The starting design was a 124-residue nanobody set against a cupin type-1 domain-containing protein from Alphaproteobacteria. Every structure and reported effect came from computation, not measurement.

Target sequence: MDQPEPHHLPPSTPFPNSPLPLLVYHDALPSDPAAVESLFARHGWTAAWVNGVYPFHHWHSSAHEVLGCTRGQARLRLGGPEGLLLDAIPGTVLVIPAGVAHCNEGSSPDFQVVGATDGGRDYDIVRGAPTARQRENLATLPLPKSDPVHGPGGPLPRLWRT

Starting nanobody: QVQLVESVGGLVQPGDSLRLSCAASGPFIHGLVYAWFRQVPGKEREFVSHIQQGFPAEYADSVEGRFTISRDSAKRTVYLQMNTLAPEDTAAYYCAAMRNRFLDYYKSESYDSWGQGTLVTVSS

Residues are numbered sequentially along each chain and belong to the nanobody unless assigned to the target. In CDR1, Phe28 lay where a target helix met a strand, and His30 touched target Ala47. CDR2 reached target Tyr54 and the target loop from Asp122 to Ile125, while CDR3 followed target Asn51 to Tyr54.

Round 1 put serine in place of Phe55, which touched target Tyr54, Phe56 and Ile125, and leucine in place of Arg101, which lay against target Asn51 and Tyr54 and hydrogen-bonded to the target Gly52 backbone. The pair was predicted to weaken binding greatly. No reliable pose emerged, possibly because an aromatic surface and a hydrogen-bond donor were removed together.

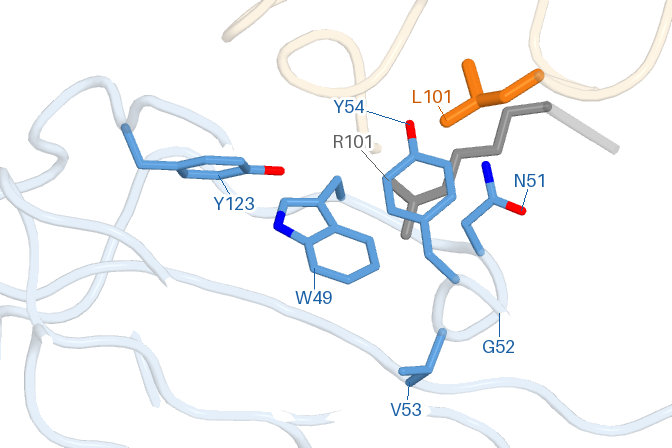
Leucine (orange) in place of Arg101 (gray), with target residues including Asn51, Gly52 and Tyr54 in blue. Here and below, any dashes link polar atoms that lie close in one sampled model; the text goes by what most predictions agree on, which may be fewer bonds.

Round 2 placed phenylalanine at Gly54, which grazed target Tyr123, Asp124 and Ile125, and leucine at Phe55, beside target Tyr54, Phe56 and Ile125. Predicted binding under these mutations was severely impaired. The nanobody could not be placed with confidence; a ring may not fit where glycine approached the target loop.

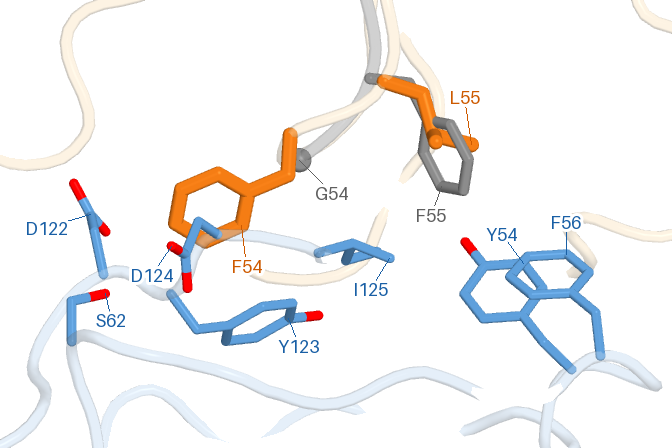
Phe54 and Leu55, overlaid on the parent's pose near target Tyr54, Tyr123 and Ile125.

Round 3 introduced lysine in place of Arg101, the donor to target Gly52, and leucine in place of Phe102, which covered target Gly52, Val53 and Tyr54. The prediction flagged a possible large loss of affinity. The new contacts were uncertain. Leucine may have covered this loop less well than a flat ring, although neither mutation was tested alone.

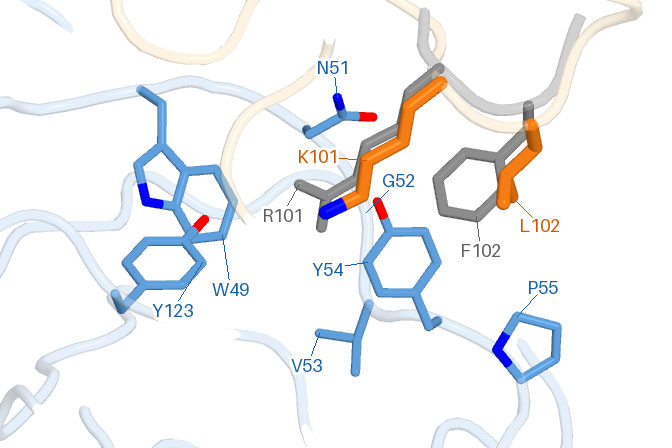
Lys101 and Leu102 in place of arginine and phenylalanine, near target Gly52, Val53 and Tyr54.

Round 4 put leucine in place of Phe28, which nestled among target Pro33, Glu37, Ala48, Trp49 and Val50, and glutamine in place of Gly54, beside target Asp124. With both made, binding was expected to be far poorer. No dependable pose was found. An underfilled hydrophobic patch or crowding at the loop could have been responsible.

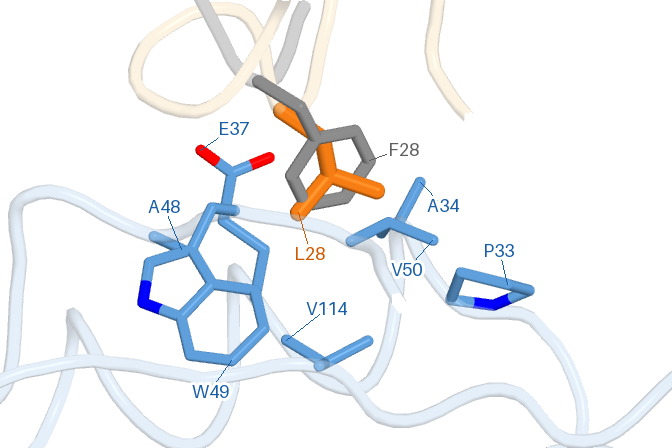
Leucine in place of Phe28, among target Pro33, Trp49 and Val50.

Round 5 combined arginine in place of Gly31, which brushed target Trp49 and Asn51, with isoleucine in place of Phe102, over target Gly52 to Tyr54. These mutations sharply weakened predicted binding. The interface was left undefined, perhaps because arginine needed more room or branched isoleucine could not reproduce the ring's fit.

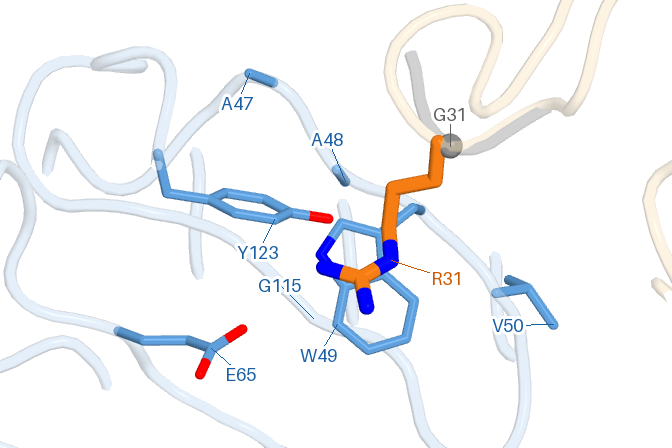
Arginine in place of Gly31, overlaid on the parent's pose near target Ala48, Trp49 and Val50.

Round 6 paired leucine in place of Phe28, at the target Trp49 patch, with alanine in place of Arg101, against target Asn51 and Tyr54. Modelled binding was heavily impaired. There was no trustworthy pose, plausibly because side chains at two separate contact sites had been shortened.

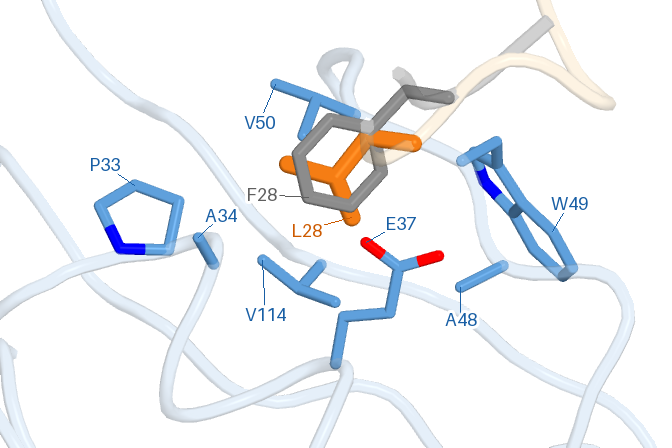
Leucine in place of Phe28, facing target Glu37, Ala48 and Trp49.

Round 7 put leucine in place of Gln53, which contacted target Asp122 and Tyr123 and hydrogen-bonded to the latter's backbone, and lysine in place of Arg101, the partner of target Gly52. The prediction signalled a possible affinity gain, and this variant became the parent. Leu53 gave up the hydrogen bond but kept both neighbours, while Lys101 reproduced arginine's contacts. Nonpolar packing against target Tyr123 may have outweighed the lost bond, though the two mutations were not separated. The tolerance of lysine also pointed to Leu102 as the likelier problem in round 3.

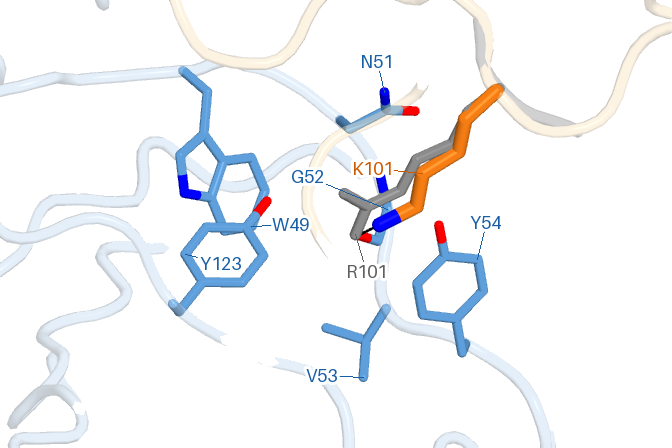
Lysine in place of Arg101, beside target Asn51, Gly52 and Tyr54.

Round 8 introduced glutamate in place of Gly54, at the edge of target Tyr123 to Ile125, and leucine in place of Arg99, whose backbone hydrogen-bonded to target Asn51. With these made, binding was expected to be much poorer than the new parent's. The pose became uncertain. Glutamate would add both bulk and negative charge near target Asp122 and Asp124, a plausible source of the loss.

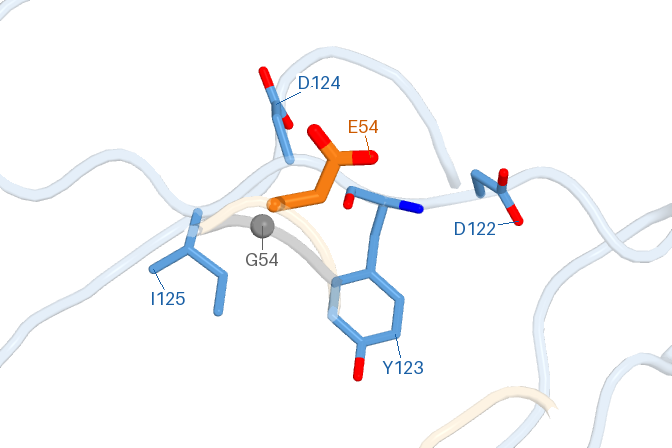
Glutamate in place of Gly54, overlaid on the parent's pose beside target Asp122 to Ile125.

Round 9 put methionine in place of Phe28, which in this parent also reached target Val114, and serine in place of Asn100, which only skimmed target Asn51. Together they greatly weakened computed binding. No contacts could be assigned reliably, but a flexible chain may have been a poor substitute for the rigid ring.

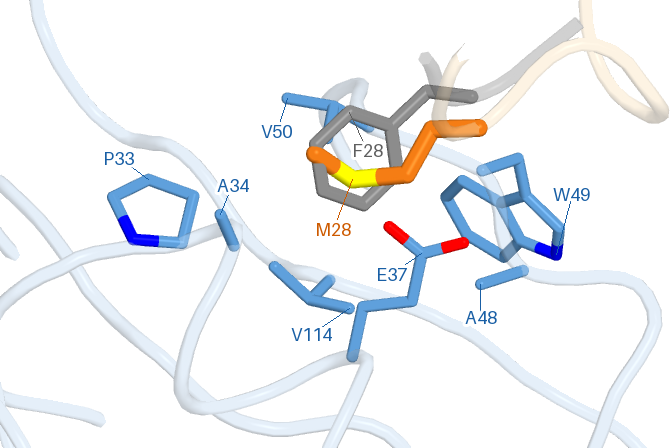
Methionine in place of Phe28, near target Trp49, Val50 and Val114.

Round 10 tested isoleucine in place of Gly54, next to target Asp124, and methionine in place of Phe55, then resting on target Tyr54 and Ile125. Predicted binding was badly impaired. As with the earlier replacements of Gly54, no clear pose remained, suggesting a need for glycine's small size or backbone freedom.

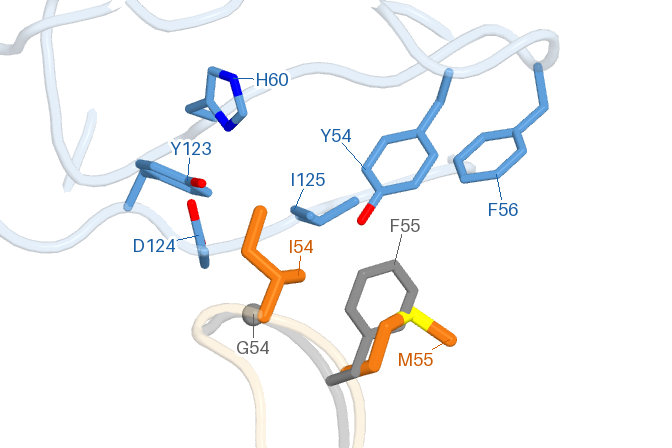
Ile54 and Met55, overlaid on the parent's pose near target Tyr54, Asp124 and Ile125.

Round 11 brought arginine in place of Phe28, against target Trp49 and Val50, and glutamine in place of Lys101, the donor to target Gly52. A possible steep fall in affinity was flagged by the prediction. The complex had no reliable arrangement; burying a charge in a largely nonpolar patch was probably costly, despite nearby target Glu37.

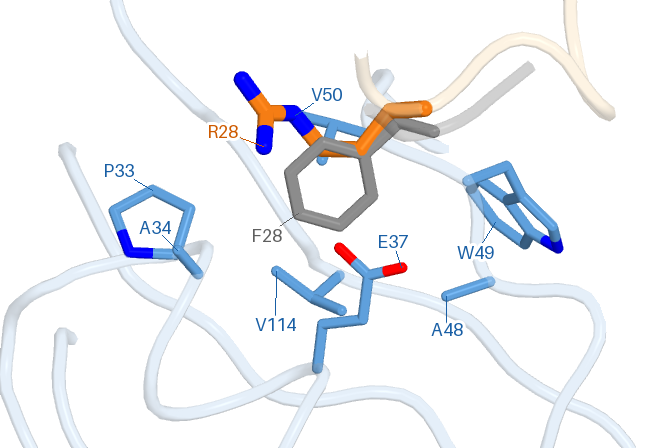
Arginine in place of Phe28, among target Pro33, Glu37 and Trp49.

Round 12 restored arginine in place of Lys101, which contacted target Asn51, Gly52 and Tyr54, and put proline in place of Tyr105, which had no persistent target contact. With both made, binding was expected to be better, and both were carried forward. Arg101 kept lysine's contacts, reached target Trp49 and hydrogen-bonded to target Tyr123, while Pro105 stayed off the interface. Arginine's broader head group may have helped, as may a stiffening of CDR3 by proline.

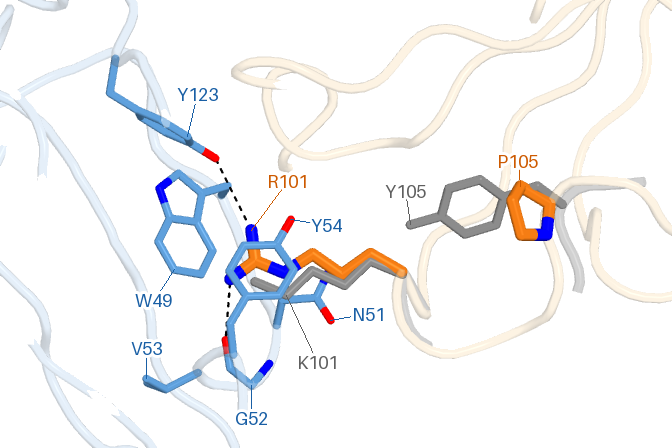
Arg101 and Pro105 in place of lysine and tyrosine, with target Trp49, Gly52 and Tyr123.

Round 13 put leucine in place of Phe55, which touched target Tyr54, Phe56 and Ile125, and glutamate in place of Ser108, which made no consistent contact. The pair strengthened predicted binding and was kept in the parent. Leu55 retained target Tyr54 and Ile125 but lost target Phe56, Glu108 found no stable partner, and the Arg101 backbone gained a hydrogen bond to target Asn51. These contacts did not clearly explain the gain, but the acceptance of Leu55 implicated Phe54 in round 2.

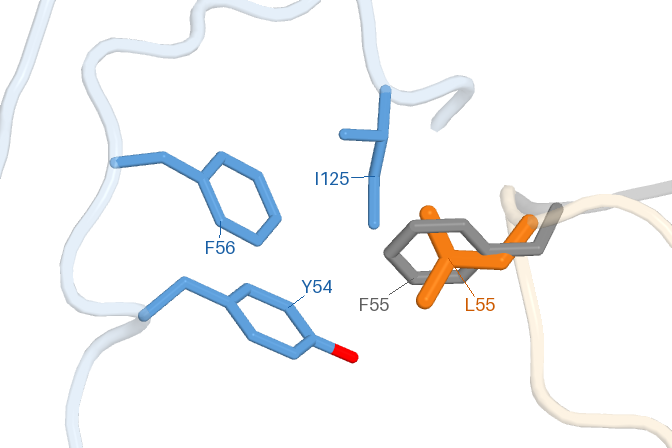
Leucine in place of Phe55, beside target Tyr54, Phe56 and Ile125.

Round 14 combined methionine in place of Phe28, on the target Trp49 patch, with serine in place of Arg99, bonded through its backbone to target Asn51. Computed binding was strongly impaired. Yet Met28 kept all the ring's neighbours and added target Val114, and Ser99 kept the backbone bond. The contacts therefore did not account for the loss, although Met28 had also featured in round 9.

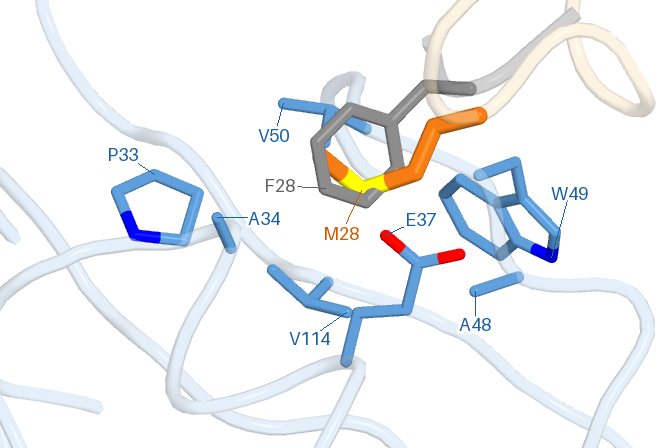
Methionine in place of Phe28, with target Pro33, Trp49 and Val114.

Round 15 introduced valine in place of Gly31, close to target Trp49 and Asn51, and tyrosine in place of Leu53, against target Asp122 and Tyr123. The prediction indicated a possible major affinity loss. No convincing pose was obtained, and either larger side chain might have crowded the interface.

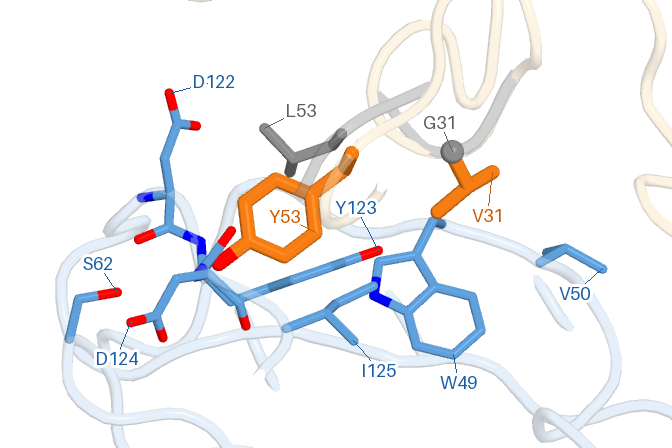
Tyr53 and Val31, overlaid on the parent's pose near target Trp49, Asp122 and Tyr123.

Round 16 put tyrosine in place of Phe28, amid target Pro33, Trp49 and Val50, and glutamine in place of Phe102, which now spanned target Gly52 to Pro55. With these made, binding was expected to be far poorer. The nanobody's placement was unresolved. Both mutations added polar groups where a plain aromatic ring appeared to be preferred.

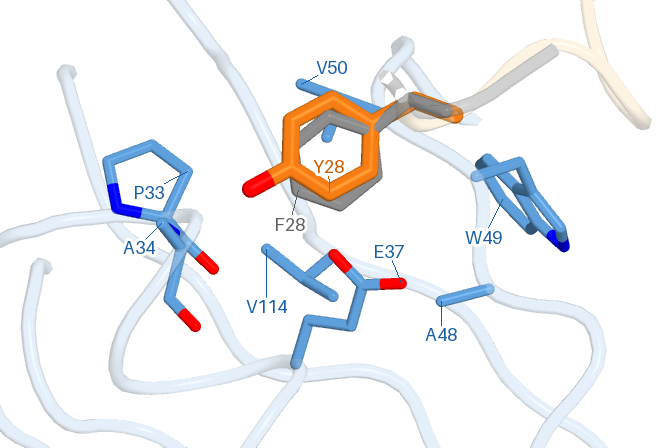
Tyrosine in place of Phe28, near target Pro33, Glu37 and Val50.

The best design came from round 13 and was predicted to bind far better than the start, with a confidently modelled interface. It carried Leu53, Leu55, Pro105 and Glu108, with position 101 returned to arginine.

Final nanobody: QVQLVESVGGLVQPGDSLRLSCAASGPFIHGLVYAWFRQVPGKEREFVSHIQLGLPAEYADSVEGRFTISRDSAKRTVYLQMNTLAPEDTAAYYCAAMRNRFLDPYKEESYDSWGQGTLVTVSS

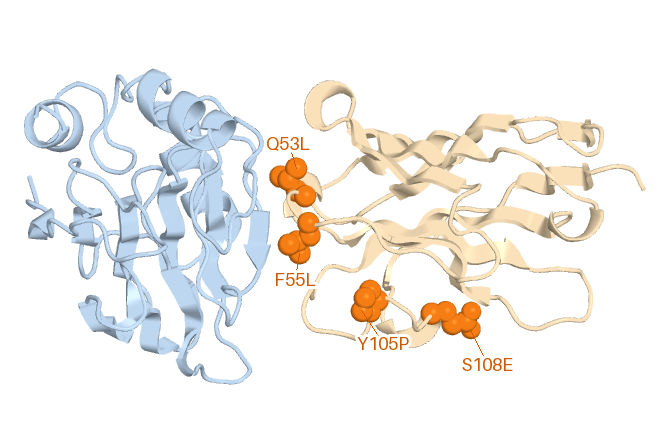
The final complex, with the target pale blue, the nanobody pale orange and side chains that differ from the start as orange spheres.

Because mutations came in pairs, preferences at single positions remained inferences. The predictions favored phenylalanine at 28, against the patch around target Trp49, and at 102, along target Gly52 to Pro55. At 101 they favored a long, positively charged donor to the target Gly52 backbone, with arginine in the best design and lysine tolerated. Leucine suited position 53, against target Asp122 and Tyr123, and position 55, against target Tyr54 and Ile125. Hydrogen bonds persisted from Gln52 to target Tyr54, from framework Ser73 to target Asp122 and from the Arg99 backbone to target Asn51, while Pro105 and Glu108 accompanied gains from outside the interface. The changes to avoid were replacing Phe28, Phe102 or Arg99, removing the charge at 101, and adding a side chain at Gly31 or Gly54: every variant containing one was predicted to bind far more weakly.